A tryptophan sits at one side of the binding site on the bacterial disulfide bond formation protein DsbA. The rest of the site comprises a strand available for backbone pairing, a helix bearing both nonpolar and charged side chains, and several lysines and arginines.

Target sequence: MEPIQISYFSDVLCVWAYIAQIRLDELTTVFQNQVAIEYHFVPVFGNAREKLESRWREKGGLKGYSNHVLEAVQKFDHIAVDPDIWTGVTPPSSTSCHLFLYSIQLLETKGVIPKSEKIFEKAVWSCREAFFTKLANISDRAVQFALAEELGLPIAALEQQIDSGEAYALLSKDLELVKEHAVTVSPTLIFNEGRQRLNGNVGYRVIEANIRELLHNPPEEQSWC

Starting design, a 63-residue minibinder: MLTKKELIEIFAQFGVIAEFYDGRVTHSFVDEDGNPHDPFDMSDDEQVFLISMANAAFVRLDD

Backbone model:
């Protein structure tokens, strides 16, 4: 039986994806080989300054968005957010951090970093935690490489993935997938090539139930047809 | 049994957008501006129940 395929799209600066990351970690623990998660980035903060200045102008701009993030996290005990989020540091683009995270994926694919240690997932968490709790500018390459050093990652090899253009190729591929699947929300879960889709703040039990339904009704047998 | 229209209306009361289109079923936990939010007064159990009903209704759409 083939595993349930999950394409997970998120932005590293997105508070809802920060809230959701434990849900993805739990899925891999509970379902193991029954699910295969492909991690992608959708840069909904690709130009963060423009986004916060234009779409949030009439809602208080940068400070208004900061308050929105703080209100959103109030009921979630598993994460912490600094009260000066966004106002104390304003990363200009999530795509810089995504390039860093793509470089880690590339090293995993090439066998330089073992996939079994879940280093990519740990790095994503470290980036989110550094921004949300410590107000680190994770768009800054020096910040990214400091996080990589703490994780024991080979800095020169990571830098080469970015400088050679290979990380940019992954960015381009995700932008094509974002367009192809009309992904506009972080996070977004797409199951089995788009048959089922969950966008936004989706609780773990909803995701689990959707996976269990798919396991009993495999796509090729088309309970939907 | 609830219809797709009735399911869409029920989900909308709780701040969830349900769509049935082109062989797809989509649930979006977003507000009217497209920003993710927490659904109004809907527990995880209620979300699971209604999403399961929407998935089952999708199977019957060949009618």
């Amino acid at each position: 039986m083939e595993p349930i395929q999950i394409s997970y799209f998120s932005d590293v600066l997105c508070v809802w994806a920060y809230i959701a990351q434990i849900r993805l970690d739990e899925l891999t623990t509970v379902f193991q080989n029954q699910v295969a998660i492909e991690y992608h980035f959708v840069p909904v903060f690709g130009n963060a300054r423009e986004k916060l200045e234009s779409r949030w102008r009439e809602k208080g701009g940068l400070k208004g968005y900061s308050n929105h993030v703080l209100e959103a996290v109030q009921k979630f005990d598993h994460i912490a957010v600094d009260p000066d989020i966004w106002t104390g540091v304003t990363p200009p683009s999530s795509t810089s951090c995504h390039l860093f995270l793509y470089s880690i994926q590339l090293l995993e694919t090439k066998g330089v970093i073992p996939k079994s240690e879940k280093i990519f997932e740990k790095a994503v968490w470290s980036c989110r935690e550094a921004f949300f709790t410590k107000l680190a500018n994770i768009s800054d390459r020096a910040v990214q490489f400091a996080l990589a050093e703490e994780l024991g990652l080979p800095i020169a090899a990571l830098e080469q993935q970015i400088d050679s253009g290979e990380a940019y190729a992954l960015l381009s591929k995700d932008l094509e997938l974002v367009k192809e699947h009309a992904v506009t929300v972080s996070p977004t879960l797409i199951f089995n090539e788009g048959r089922q889709r969950l966008n936004g703040n989706v609780g773990y039990r909803v995701i689990e139930a959707n996976i269990r339904e798919l396991l009993h009704n495999p796509p090729e047998e088309q309970s939907w047809c | 049994m609830l219809t797709k229209k009735e399911l869409i209306e029920i989900f909308a009361q709780f701040g969830v957008i349900a769509e049935f289109y082109d062989g797809r079923v989509t649930h979006s936990f977003v507000d009217e501006d497209g920003n993710p939010h927490d659904p109004f007064d809907m527990s995880d159990d209620e979300q699971v129940f209604l999403i399961s009903m929407a998935n089952a209704a999708f199977v019957r759409l060949d009618d």

All structures and binding outcomes here were computed, and none has been tested experimentally.

In the starting design, the binder's second strand paired with target residues Arg195 to Asn199. The following binder loop reached target Trp16, Lys59 and Lys75, while the binder's second helix lay against target Arg205, Val206, Ala209 and Asn210. Each round mutated the reference, meaning the best binder design so far, and compared the variant with it.

## Round 1: Val59Arg

In a word, the prediction for Val59Arg was worse. Val59, in the binder's second helix, had only grazed target Trp224, and with arginine there the binder could not be placed reliably. Losing so marginal a contact did not explain the result. The starting design remained the reference.

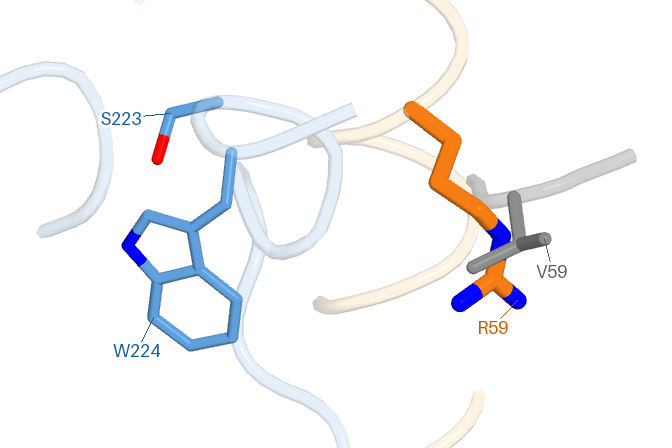
Val59Arg with target Ser223 and Trp224, showing the old side chain in gray, the new one in orange and target residues in blue. Throughout, dashed lines are the polar contacts of just the one model drawn; some don't hold up in repeat predictions, and the text doesn't count them.

## Round 2: Val48Ile

For Val48Ile, binding was expected to hold. Valine at this second-helix position rested against target Arg205, Val206 and Ala209, and isoleucine met the same residues, although the binder shifted. The patch apparently accommodated an extra methyl group without rewarding it. The mutation was not kept.

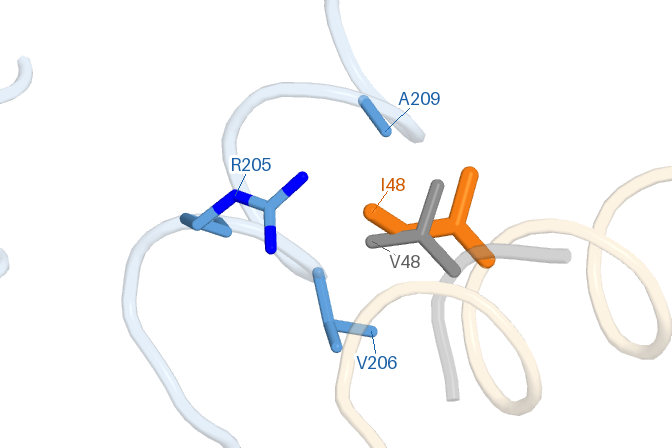
Val48Ile with target Arg205, Val206 and Ala209.

## Round 3: Asp45Gln

The predicted call on Asp45Gln was little effect on binding. Asp45, in the binder's second helix, formed a salt bridge with target Arg205, whereas the neutral glutamine found no lasting partner. That charge pair probably contributed little, as often happens when water competes for the charges. The reference was unchanged.

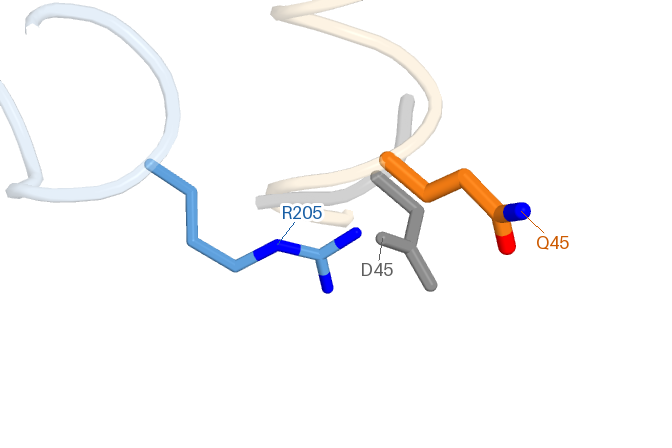
Asp45Gln with target Arg205.

## Round 4: Asn35Glu

The Asn35Glu variant showed improved predicted binding. Asn35, in the binder's loop, had only brushed target Trp56 and Lys59. Glutamate formed a salt bridge with target Arg55, and the binder's position shifted. A longer, negatively charged side chain plausibly suited this basic part of the target. The variant became the reference.

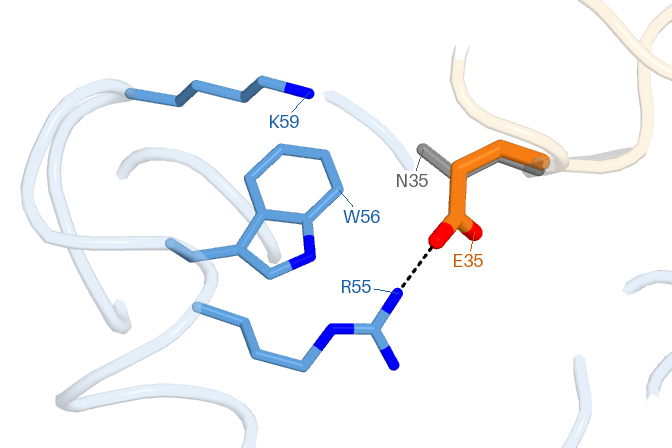
Asn35Glu with target Arg55, Trp56 and Lys59.

## Round 5: Phe29Leu

The Phe29Leu variant was expected to bind far more weakly than the reference. Phe29, in the binder's second strand, paired its backbone with target Asn199 and lay against target Asn201 and Val202. With leucine, no dependable bound arrangement emerged, suggesting that a branched nonpolar side chain could not replace the flat ring. Phenylalanine was retained.

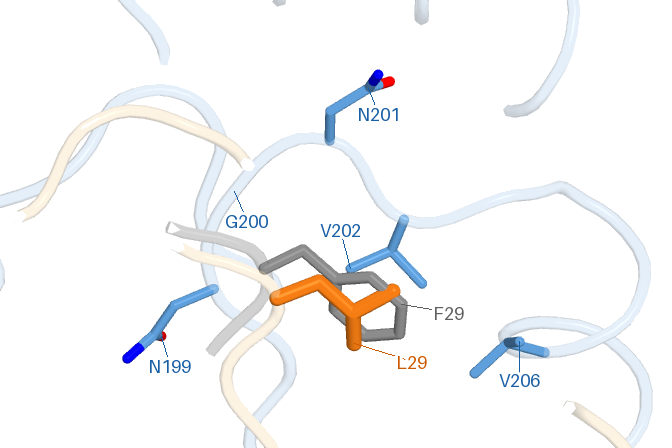
Phe29Leu with target Asn199, Asn201 and Val202.

## Round 6: Asp33Trp

The Asp33Trp variant was predicted to associate with the target far less readily than the reference. Asp33, in the binder's loop, formed a salt bridge with target Lys59. Tryptophan removed the charge and added a bulky ring, and the binder's placement became uncertain. Either change could have been responsible, and the mutation was dropped.

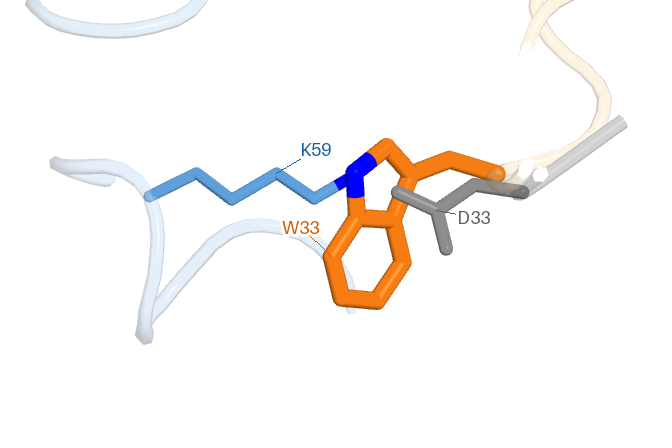
Asp33Trp with target Lys59.

## Round 7: Phe29Met

Put briefly, Phe29Met was predicted to be worse. Methionine preserved the strand's backbone hydrogen bonding to target Asn199 and its contact with target Val202, but no longer lay against target Asn201. The penalty was smaller than with leucine, perhaps because a flexible chain could cover part of the ring's footprint. The reference stood.

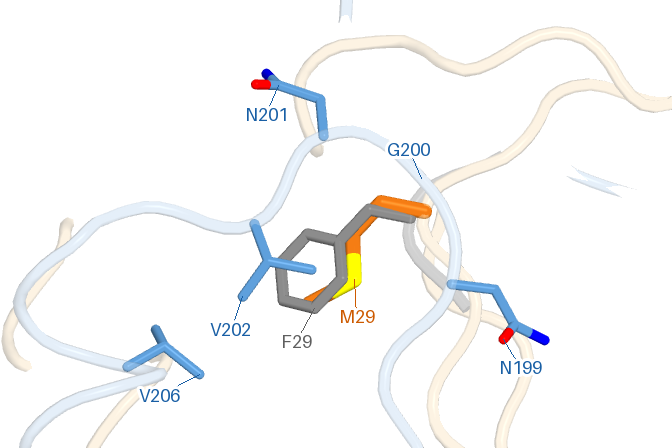
Phe29Met with target Asn199, Asn201 and Val202.

## Round 8: Asp33Ile

For Asp33Ile, binding was expected to fall sharply. Isoleucine could not reproduce the loop's salt bridge to target Lys59, and the complex could not be modeled with confidence. Since differently shaped nonpolar residues had now fared alike, loss of aspartate seemed the likelier cause, though both also added bulk. Aspartate stayed.

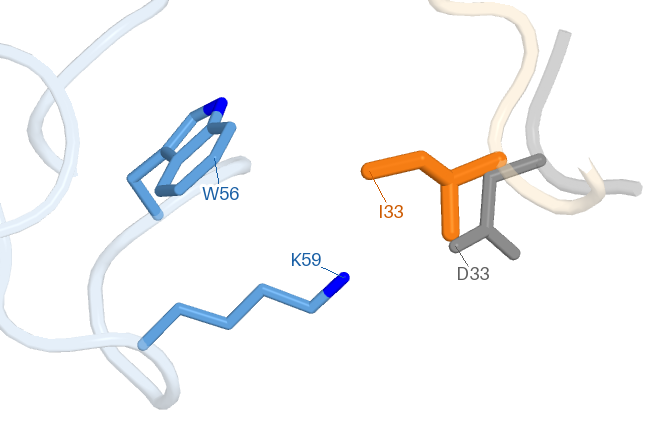
Asp33Ile with target Trp56 and Lys59.

## Round 9: Pro36Ala

The computed verdict on Pro36Ala was greatly reduced binding. Pro36, in the binder's loop, nestled against target Trp16 and Gly200, and its backbone hydrogen-bonded to that tryptophan. Alanine left the binding mode unresolved. The proline ring probably supplied both a surface for the indole and a restraint on the loop's shape. The mutation was discarded.

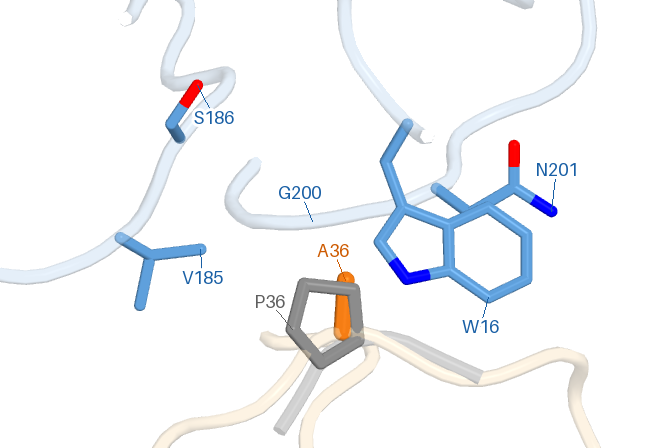
Pro36Ala with target Trp16, Val185 and Gly200.

## Round 10: Asp44Leu, Asp45Gly and Asn55Tyr

The variant combining Asp44Leu, Asp45Gly and Asn55Tyr showed much weaker predicted binding. In the reference's second helix, Asp44 leaned on target Arg205, Asp45 formed a salt bridge with it, and Asn55 hydrogen-bonded to target Gln196 while touching target Glu213. The variant had no trustworthy placement. Lost negative charge, a helix loosened by glycine or crowding by tyrosine could each have contributed. None of the mutations was kept.

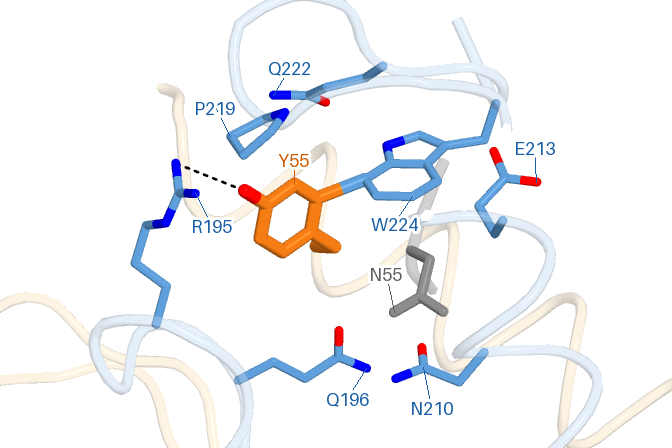
Asn55Tyr with target Gln196, Asn210 and Glu213.

## Round 11: His27Ser, Pro36Gln and Ile51Tyr

With His27Ser, Pro36Gln and Ile51Tyr, binding was expected to be far weaker than for the reference. Binder His27 had paired with the target strand and contacted Leu198 there, binder Pro36 had met target Trp16 and Gly200, and binder Ile51 had rested on target Val206. With strand, loop and helix all altered, no reliable complex emerged. Round 9 made the lost proline a plausible cause, but the effects could not be separated. The reference was retained.

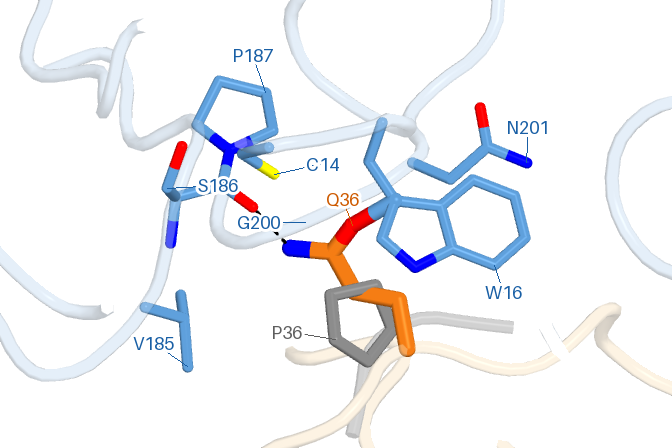
Pro36Gln with target Trp16, Val185 and Gly200.

## Round 12: Phe29His

The Phe29His variant was predicted to engage the target far less readily than the reference. The strand's contacts with target Asn199, Asn201 and Val202 gave way to an uncertain binding mode. Histidine is aromatic but smaller and more polar, so the substitutions tried here together suggested a need for a large, flat, nonpolar side chain. Phenylalanine again stayed.

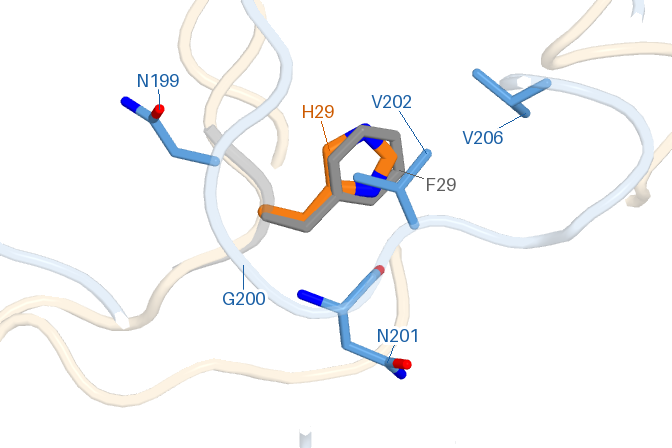
Phe29His with target Asn199, Asn201 and Val202.

## Round 13: Phe58Arg

In short, the prediction for Phe58Arg was better. Phe58, late in the binder's second helix, lay against target Arg195. Arginine kept that contact but brought positive charges close together, which would ordinarily be unfavorable. The contacts therefore did not explain the gain. The variant, also carrying Asn35Glu, became the reference.

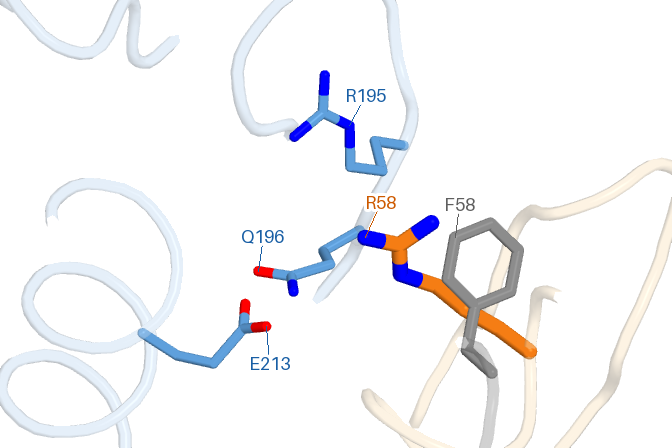
Phe58Arg with target Arg195, Gln196 and Glu213.

## Round 14: His27Leu

For His27Leu, binding was expected to stay level. Like histidine, leucine in this strand position paired through its backbone with target Arg197 and Asn199 and touched target Leu198, so the imidazole seemed dispensable. Elsewhere, binder Phe29 gained backbone pairing with target Asn201 and contact with target Val206, and binder Pro36 gained a backbone hydrogen bond to target Trp16. Binder Asp45 and Val48 lost their links to target Arg205 and Ala209, respectively. Histidine was kept.

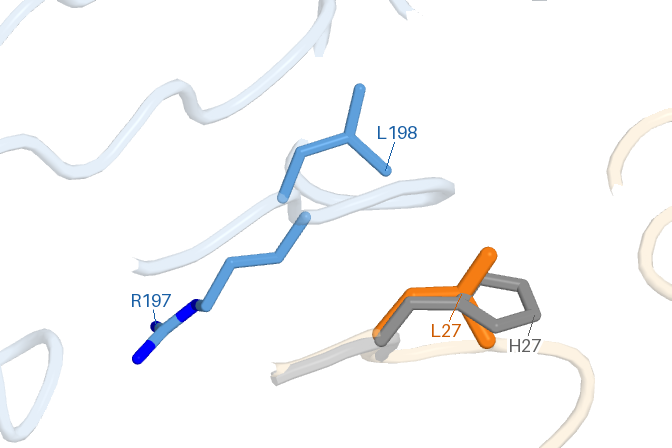
His27Leu with target Arg197 and Leu198.

## Round 15: Gln47Ala

The predicted call on Gln47Ala was essentially unchanged binding. Gln47, in the binder's second helix, rested on target Val206, which alanine scarcely reached. Other contacts may have compensated: binder Phe29 now met that valine, binder Ile51 met target Asn210, and the salt bridge to target Arg205 passed from binder Asp45 to Asp44. The mutation was not carried forward.

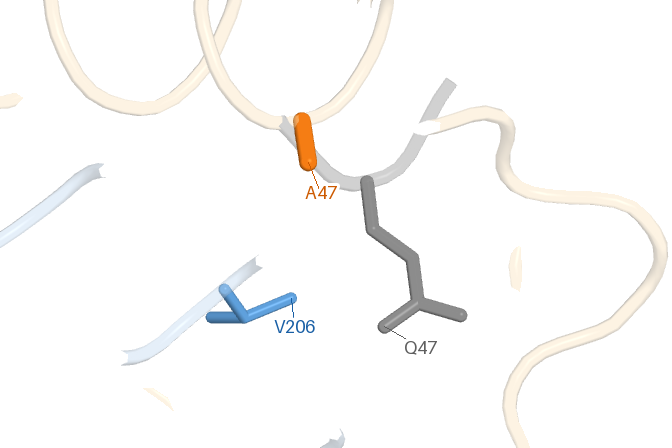
Gln47Ala with target Val206.

## Round 16: Asp44Glu, Val59Arg and Leu61Lys

The variant combining Asp44Glu, Val59Arg and Leu61Lys showed greatly improved predicted binding. In the binder's second helix, the longer Glu44 kept aspartate's contact with target Arg205 and added a salt bridge to it. Binder Arg59 formed a salt bridge with target Glu213 and touched target Asn217, where valine had lacked a stable partner. Neither leucine nor lysine at binder loop position 61 engaged the target consistently.

Binder Arg58 also gained a salt bridge to target Glu213, while binder Asp38 and Val48 lost packing against target Lys75 and Ala209, respectively. Charge pairing at both ends of the helix plausibly helped, but no single mutation could be credited. Val59Arg alone had ranked worse in round 1, so its effect may have depended on the surrounding sequence. All three mutations entered the reference.

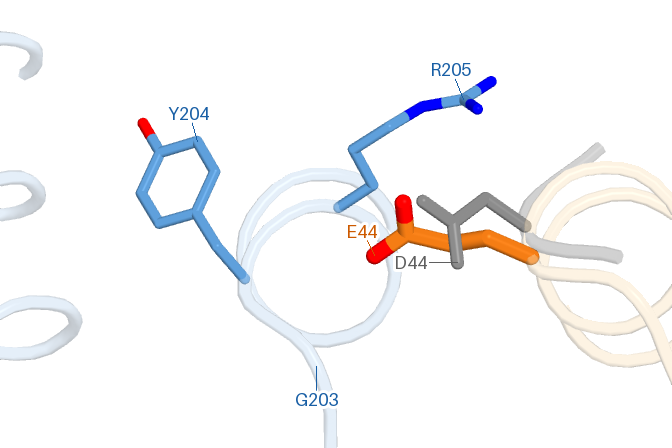
Asp44Glu with target Gly203, Tyr204 and Arg205.

## Round 17: Gly34Tyr, Asp38Tyr and Glu44Asp

With Gly34Tyr, Asp38Tyr and Glu44Asp, binding was expected to be much weaker than for the reference. In the binder's loop, Gly34 had skimmed target Arg55 and Val185, and tyrosine likewise only skimmed target Thr184 and Val185. Binder Asp38 had formed a salt bridge with target Lys75 and a hydrogen bond with target Asn201. Tyrosine instead lay against target Trp16, Lys75 and Phe76 and hydrogen-bonded to the backbone of target Ala72. Shortening binder Glu44 removed its salt bridge to target Arg205.

Binder Val25, Phe29 and Pro36 also gained contacts, so the added packing apparently failed to offset the lost charge pairs or the loss of a flexible glycine. No mutation was isolated, and none was kept.

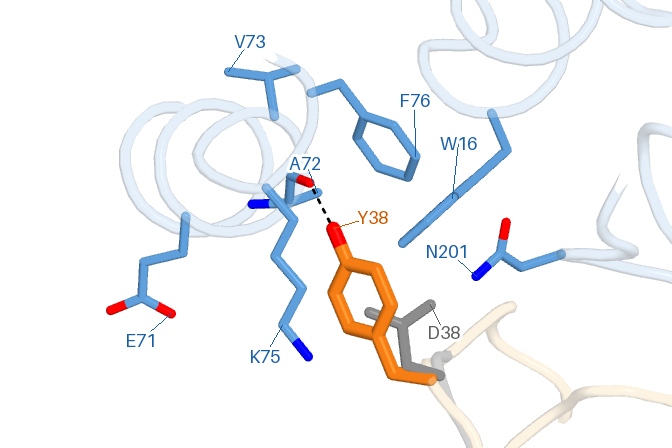
Asp38Tyr with target Trp16, Ala72, Lys75, Phe76 and Asn201.

## Round 18: Val25Ile, His27Ser and Arg59His

The variant carrying Val25Ile, His27Ser and Arg59His was predicted to associate far less readily than the reference. Both strand positions kept their backbone pairing. Binder Ile25 added contact with target Gln196, but the small Ser27 no longer reached target Leu198. In the binder's helix, His59 lost arginine's interactions with target Glu213 and Asn217, while Val48 regained target Ala209. The losses at binder positions 27 and 59 were plausible causes, though their shares were unknown. The reference was unchanged.

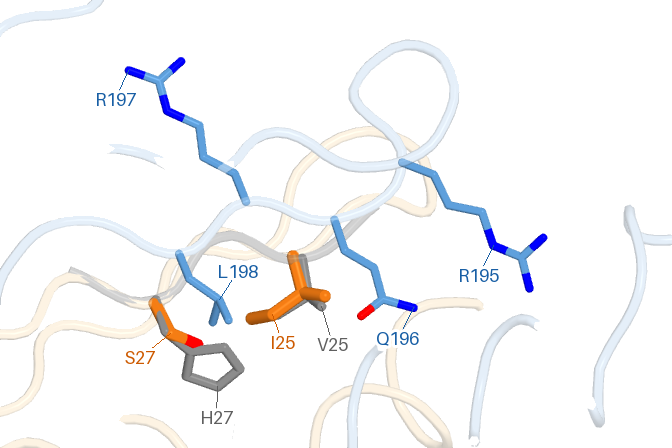
His27Ser and Val25Ile with target Arg195, Gln196, Arg197 and Leu198.

## Resulting design and target preferences

The best design overall came from round 16 and carried Asn35Glu, Asp44Glu, Phe58Arg, Val59Arg and Leu61Lys. Its predicted binding was far better than that of the starting design, and its interface was modeled with confidence.

Final sequence: MLTKKELIEIFAQFGVIAEFYDGRVTHSFVDEDGEPHDPFDMSEDEQVFLISMANAARRRKDD

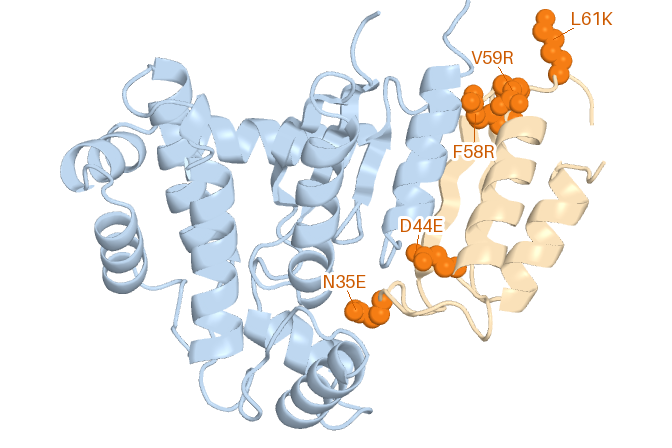
The whole final complex, with the target in pale blue, the binder in pale orange and side chains that differ from the start as orange spheres.

The predictions favored a binder strand paired with target Arg195 to Asn199, with phenylalanine at binder position 29 against target Asn201 and Val202, followed by a loop with proline at 36 against target Trp16. Binder position 27 accepted histidine or leucine, both long enough to reach target Leu198. Serine there appeared only in combinations, which ranked far worse.

Around this core, the predictions largely favored complementary charge. The best design placed acidic residues at binder positions 33, 35 and 38, facing target Lys59, the Lys51 and Arg55 pair, and Lys75, respectively. Its helix offered Glu44 to target Arg205, and Arg58 and Arg59 to target Glu213, although the support for Glu44 and Arg59 came only from combined mutations. Binder positions 45, 47 and 48 each tolerated the single substitution tried.

The changes to avoid, on these predictions, were replacing binder Phe29 or Pro36 and exchanging the binder's acidic loop residues for bulky, uncharged ones, even where these offered more surface contact.